# Designing a minibinder against a Hyphomicrobium DUF3572 protein

The target is a DUF3572 domain-containing protein from an unclassified Hyphomicrobium.

Target sequence: MQSDRAESIGVSALLFLAGETDRLVRFLTLTGLGPAELRAESRSPRILAAVLEHLLQDESLLLVFCASDSVPPEDIAPARRLLAEIAGEIDDPEFSA

Starting binder: GLEEIFEVIKERAKKRKPEVSKEEFPDVVREIAKEVFKEFGIDPTENAIEILMAPVIILLELN

A model of the two together, with the target as the first chain:
């Protein structure tokens, strides 16, 4: 998967959550992110990966996103992994348990 | 409810966005949020204001 595709999916997912206040509030609550932090870093690979991880943990929400934005559900996990890798947040077996 | 307040804040912020700098925009949105809550008869907490500001700014800056 190319990095621009993963970023596009991540941005689309963030916009999807931001379009409905209950969805965004739930995301902030479950992740512990502050609203000001999300606002300031909304384009960062770290934040976009967290958005996609949130969707991967909520299958019904994931499927609604994929249908509304015409994203194949099988693309979400690869996109999250690439964004996390760009952010330096992918678990490296040599350095993490 | 909150969706109605959100939509009014978003619409007003959208009108103001081309008139203000990127650095000024969060403060403008905060003031709009306070005004809109007051128009709906609600005295919001700072946390409630920040929660509604975030999606407004994200939608208007990422699009």
């Amino acid at each position: 998967m190319q990095s621009d595709r993963a970023e596009s999916i991540g941005v689309s997912a963030l916009l999807f959550l931001a379009g409905e206040t209950d969805r965004l509030v739930r995301f902030l609550t479950l992740t512990g992110l502050g609203p000001a932090e999300l606002r300031a870093e909304s384009r960062s690979p770290r934040i976009l990966a967290a958005v996609l991880e949130h969707l991967l943990q909520d299958e019904s929400l994931l499927l609604v996103f994929c249908a509304s934005d015409s994203v194949p559900p099988e693309d979400i996990a690869p996109a999250r992994r690439l964004l996390a890798e760009i952010a330096g947040e992918i678990d490296d077996p040599e350095f993490s348990a | 409810g909150l969706e109605e307040i959100f939509e009014v804040i978003k619409e007003r912020a959208k009108k103001r966005k081309p008139e203000v700098s990127k650095e000024e925009f969060p403060d403008v949105v905060r003031e709009i949020a306070k005004e809109v809550f007051k128009e709906f008869g609600i005295d919001p907490t700072e946390n409630a204001i920040e929660i509604l500001m975030a999606p407004v700014i994200i939608l208007l800056e990422l699009n």

Every structure and outcome here comes from computational prediction, and none has been confirmed by experiment.

## Around the binder's three helices

What does E50D, in the binder's helix 3, do to the starting design?

Result: The modelled interface deteriorates. Aspartate keeps the negative charge on a shorter arm. Neither version settles reliably on the target, so no contact explains the difference. The starting design remains the parent sequence, the best so far and the basis for the next swap.

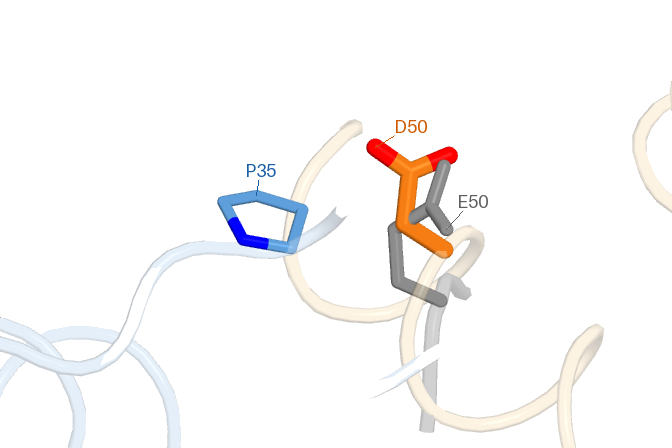
E50D near target P35, with the old binder overlaid on the new pose; in close-ups the old side chain is gray, the new one orange and target residues blue. Dashes in these pictures mark polar contacts in a single prediction; the description keeps to bonds found in a majority of the models.

How does L62R fare at the far end of helix 3?

Result: It brings a predicted loss. A hydrophobic side chain gives way to a long, positively charged one, and the binder's placement is uncertain with either.

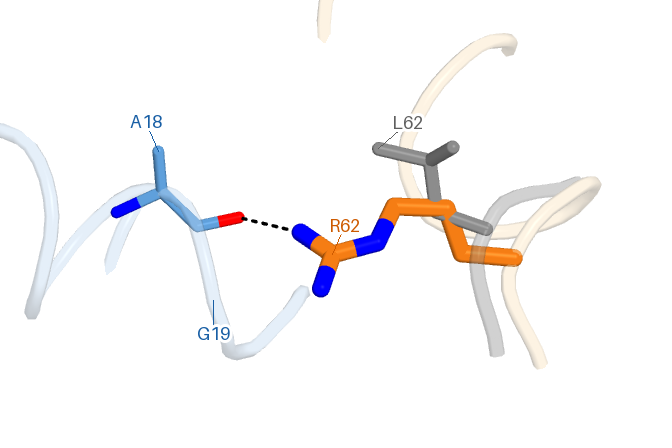
L62R near target A18 and G19, with the old binder overlaid on the new pose.

What about L2I, at the start of helix 1?

Result: The modelled interface worsens. Isoleucine branches closer to the backbone than leucine and suits helices somewhat less, but with no dependable pose for either, the cause is unknown.

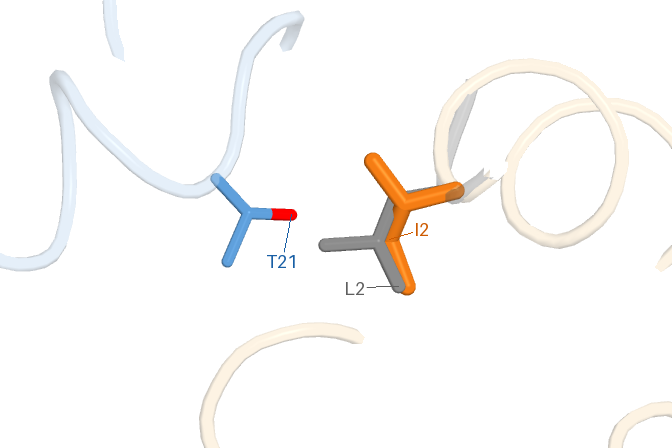
L2I near target T21, with the old binder overlaid on the new pose.

Does the kind of positive charge matter in helix 2, as in R30K?

Result: This candidate is a predicted loss. An amine replaces arginine's broad guanidinium group, and there are no trustworthy contacts to compare.

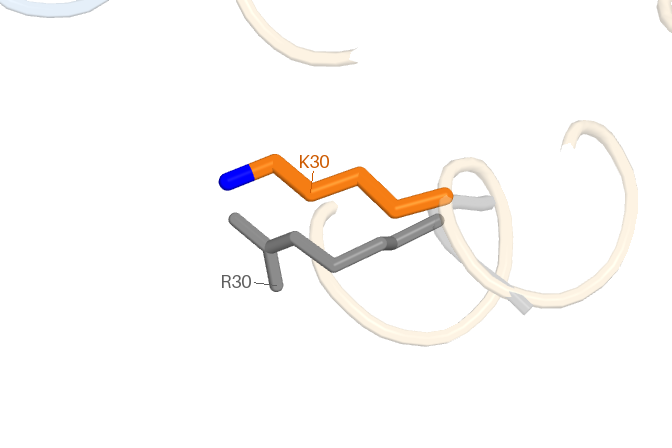
R30K, with the old binder overlaid on the new pose and no target residue close enough to draw.

What happens when A54L adds bulk to the middle of helix 3?

Result: The modelled interface deteriorates. Leucine offers more hydrophobic surface and needs more room, and the binder still finds no definite position on the target.

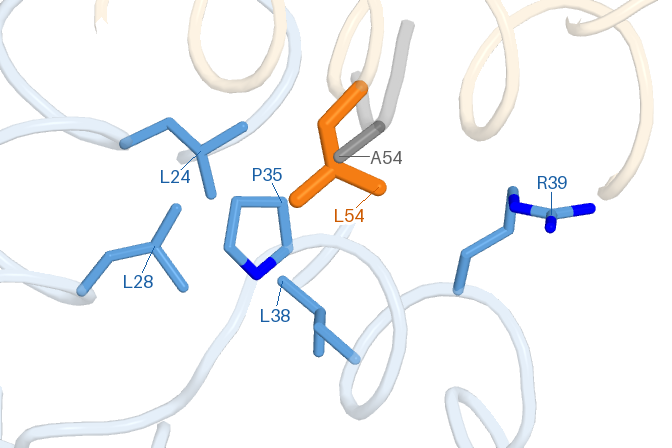
A54L with target L24, L28, P35, L38 and R39.

How does F6M change things in helix 1?

Result: A predicted loss follows. A flexible hydrophobic chain replaces a rigid ring, while the complex stays too uncertain to show why that matters.

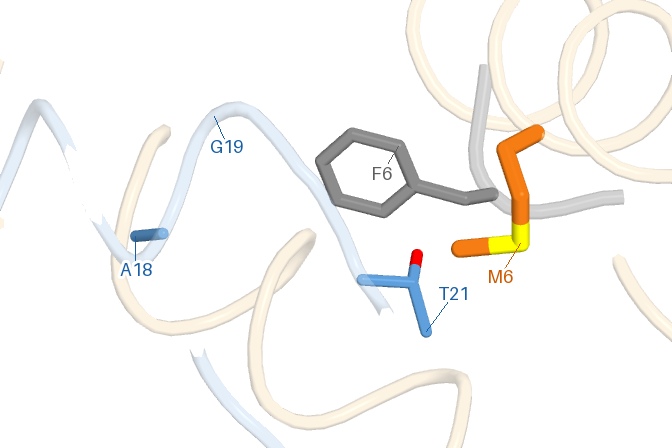
F6M with target A18, G19 and T21.

And what if helix 2 takes an aromatic ring, with R30F?

Result: The modelled interface declines. The charge is gone and the pose remains unresolved. Like all the candidates so far, this one is set aside, leaving the parent sequence unchanged.

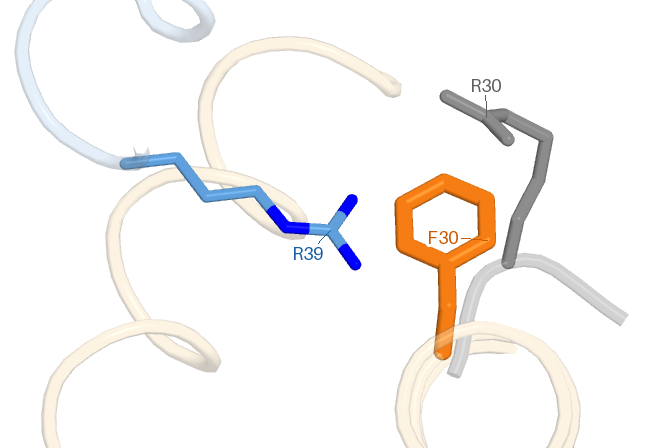
R30F with target R39.

## Along the face of helix 3

What is the effect of P55A, in the middle of helix 3?

Result: The modelled interface improves greatly. The binder now adopts a well-defined pose, with its A55 just brushing target A18 and L24. Such light contact seems too little to account for the change. Proline lacks the backbone NH that a helix uses for hydrogen bonding, so alanine probably lets this helix form more regularly while taking up little space. P55A enters the parent sequence.

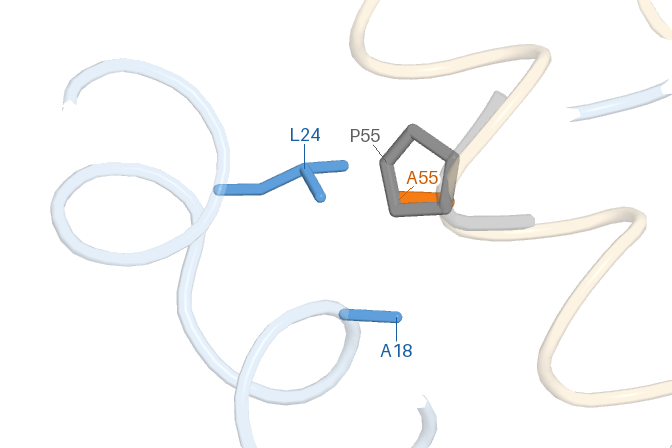
P55A with target A18 and L24.

How does the aromatic swap M53F fare two residues earlier?

Result: The predicted loss is large. Binder M53 grazes target R39, whereas with F53 the complex has no reliable arrangement. A rigid ring may be unable to adapt as methionine does, although that faint contact says little about the cause. M53 stays.

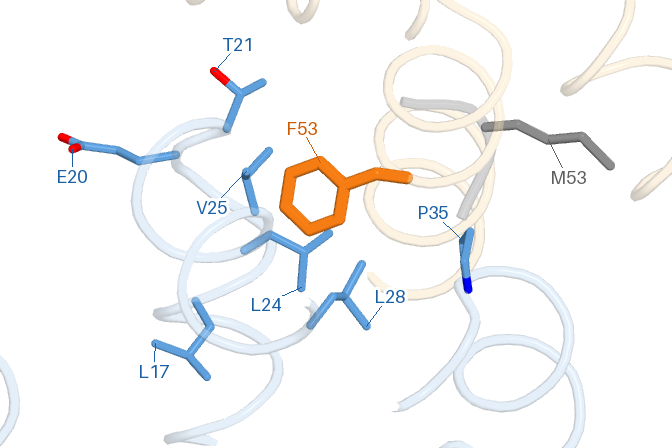
M53F overlaid on the earlier design's pose, with target L17, E20, T21, L24, V25, L28 and P35.

What does a larger hydrophobic residue do at position 55, in A55I?

Result: The modelled interface deteriorates sharply. Alanine's light touch on target A18 and L24 gives way to an uncertain pose. Isoleucine branches right beside the backbone and may hold the two surfaces apart, so alanine is kept.

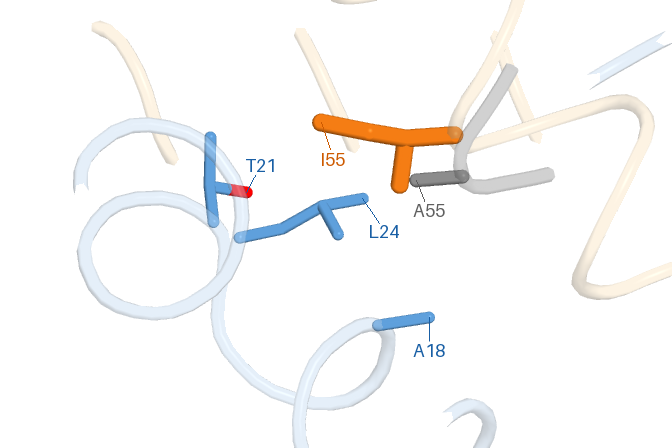
A55I with target A18, T21 and L24.

One helical turn back, what comes of shortening a side chain with I51V?

Result: The modelled interface is essentially unchanged. Binder I51 rests against target V25, L28 and P35, while valine keeps only the P35 contact. The extra reach apparently matters little here, and the parent sequence retains isoleucine.

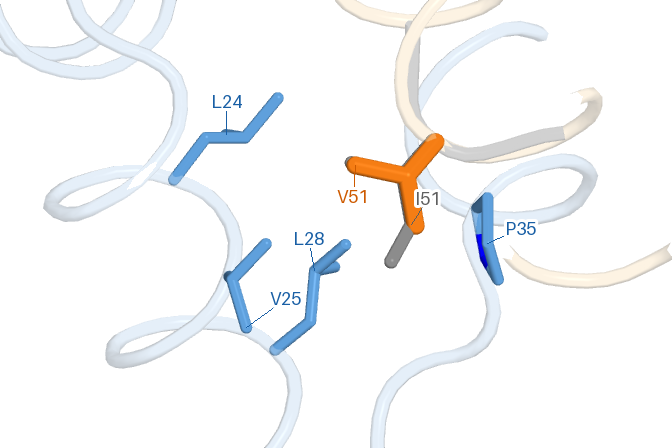
I51V with target L24, V25, L28 and P35.

## Helix 1 and other points of contact

What follows when E3Q turns an acid in helix 1 into an amide?

Result: There is a large predicted gain. Binder E3 hydrogen-bonds to the side chain and backbone of target T21, but lies near the like charge of target E20. Q3 keeps those bonds and adds one to the backbone of target G19, although binder L52 loses its packing against T21.

Glutamine has nearly the same shape as glutamate, carries no charge and can donate hydrogen bonds. Relief from repulsion and the added bond probably both contribute. E3Q joins P55A in the parent sequence.

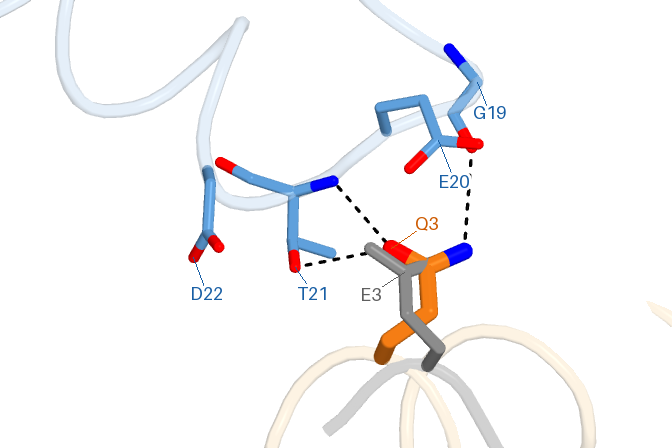
E3Q with target G19, E20, T21 and D22.

How does replacing the proline in helix 2, with P26S, play out?

Result: The prediction holds about level. Proline and serine both make only glancing contact with target R39. P26 sits near the beginning of its helix, where proline is usually easier to accommodate than in the middle. The swap is not carried forward.

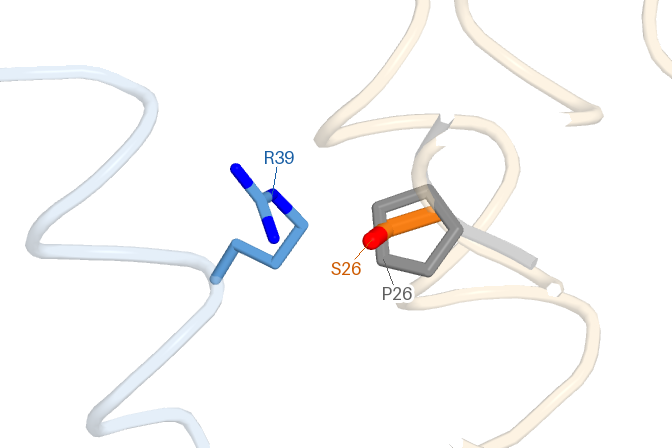
P26S with target R39.

What does N47I do near the start of helix 3?

Result: A large predicted loss follows. Binder N47 only skims target P35, yet with isoleucine the pose becomes unreliable. The contacts do not explain this. Asparagine may support the local backbone shape in a way that a branched hydrophobic residue cannot, and it remains in place.

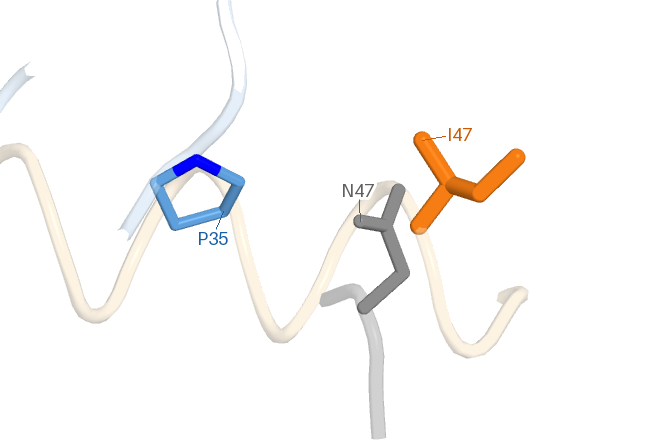
N47I with target P35.

## Facing target A18 to L24

How does the largest side chain fare at position 55, in A55W?

Result: The modelled interface deteriorates severely. The slight contact with target A18 and L24 disappears along with any dependable pose. Taken with isoleucine, tryptophan suggests that there is little room for bulk here, even though the target's surface is hydrophobic. The parent sequence keeps A55.

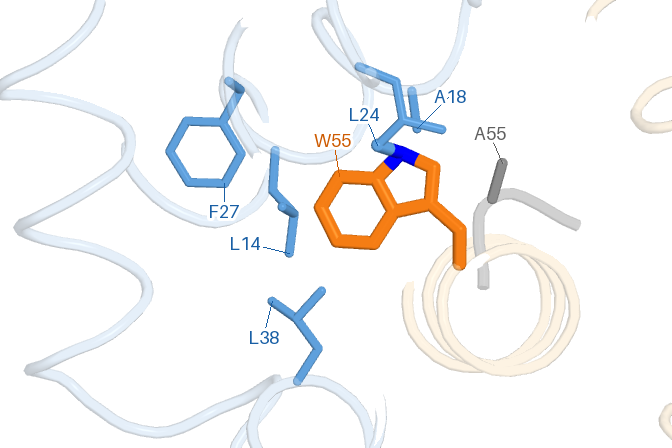
A55W with target L14, A18, L24, F27 and L38.

What happens when F6S puts a small polar residue in helix 1?

Result: The candidate shows a large predicted loss. Binder F6 lies against target G19 and T21, and with serine the binder has no settled position. Serine is probably too short to replace the ring's contact with anything useful, so the swap is dropped.

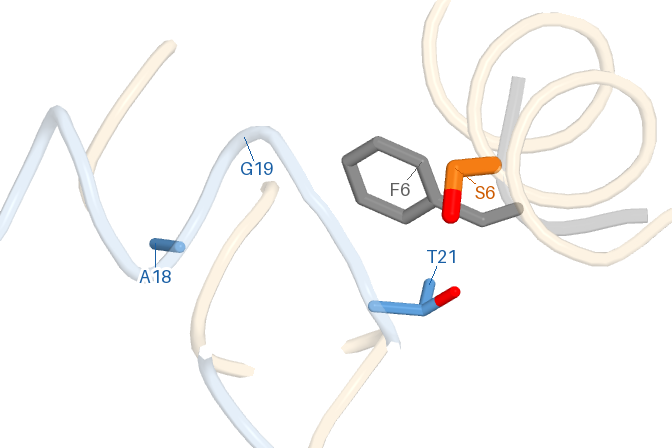
F6S overlaid on the earlier design's pose, with target A18, G19 and T21.

What about a long, charged residue at the same position, with F6K?

Result: The modelled interface improves. In place of the ring's packing on target G19 and T21, K6 hydrogen-bonds to the backbone of target A18 and G19. Helix 3 adjusts too: binder M53 now packs against target R39, while binder I58 loses its contact with R39 and L59 its contact with target L15.

A18 and G19 end a target helix, where backbone carbonyls tend to be free to accept hydrogen bonds. Lysine plausibly succeeds by combining reach with a donor group. Serine lacks the reach, and methionine, tried before there was a reliable pose, lacks the donor. F6K is added to the parent sequence.

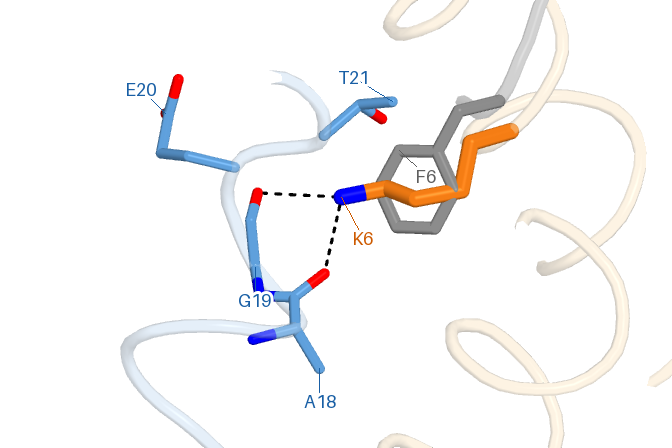
F6K with target A18, G19, E20 and T21.

With lysine now at position 6, what does the reverse swap Q3E do?

Result: It produces a large predicted loss. Q3 bonds to the backbone of target G19 and T21 and to the T21 side chain, whereas E3 now holds no consistent contact with the target. Binder A54 gains packing against target R39 as binder I57 loses it. Glutamine is thus favored with either residue at position 6, consistent with an acid being unwelcome near target E20. Q3 stays.

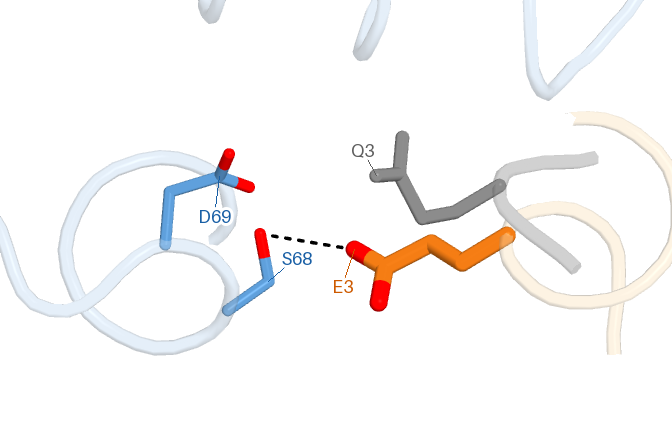
Q3E near target S68 and D69, with the old binder overlaid on the new pose.

How does a short acidic side chain fare at position 55, in A55D?

Result: The modelled interface deteriorates. D55 packs against target A18 and L24, which alanine only brushes, and hydrogen-bonds to target T21. Elsewhere, however, binder L2 loses its packing on target T21, I51 on L28, and M53 on R39.

Aspartate may nudge the binder out of register, and placing a charge against hydrophobic residues is likely to be costly. A residue can gain contacts while the whole interface suffers. Alanine is retained.

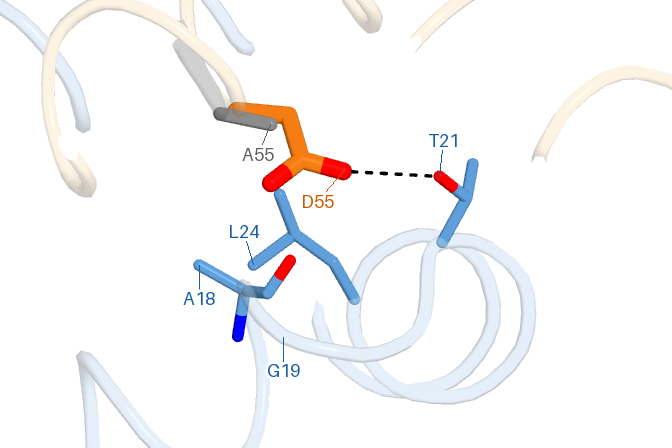
A55D with target A18, G19, T21 and L24.

## What this target wants from a binder

The best design carries E3Q/F6K/P55A. Its modelled interface is well defined and far better than that of the starting design.

Final binder: GLQEIKEVIKERAKKRKPEVSKEEFPDVVREIAKEVFKEFGIDPTENAIEILMAAVIILLELN

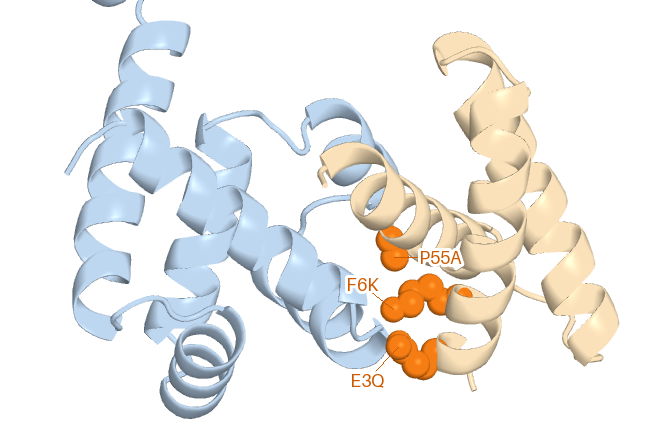
The whole final complex, with the target pale blue, the binder pale orange and side chains that differ from the start as orange spheres.

The predictions favor hydrogen-bond donors with enough reach in helix 1, facing target A18 to T21. Neutral Q3 bonds to G19 and T21, K6 bonds to the backbone of A18 and G19, and L2 packs on T21. They disfavor glutamate at binder position 3 and serine at position 6.

Along helix 3, they favor a largely hydrophobic face with small, uncharged alanine at position 55, ahead of proline, isoleucine, tryptophan or aspartate. Binder I51 covers target V25, L28 and P35, though valine does about as well, and A54 also meets P35. Further along, binder I58 packs on target L14, A18 and L38, and L59 on A18 and G19. Binder L62 lies against target V11, L14, L15, S42 and R43, with N63 beside L15. These last four positions were never varied in a reliably posed binder, so their best side chains remain open.

Target R39 forms a salt bridge with binder E50 and packs against binder M53 and I57. Binder R30 puts a like charge nearby, but neither replacement helped when tried in the starting design. The predictions favor keeping flexible methionine at position 53 over phenylalanine, and polar asparagine at position 47 over isoleucine. Overall, they favor a helix 3 free of a central proline and of added bulk, paired with a helix 1 that offers donors to the target's backbone and keeps negative charge away from target E20.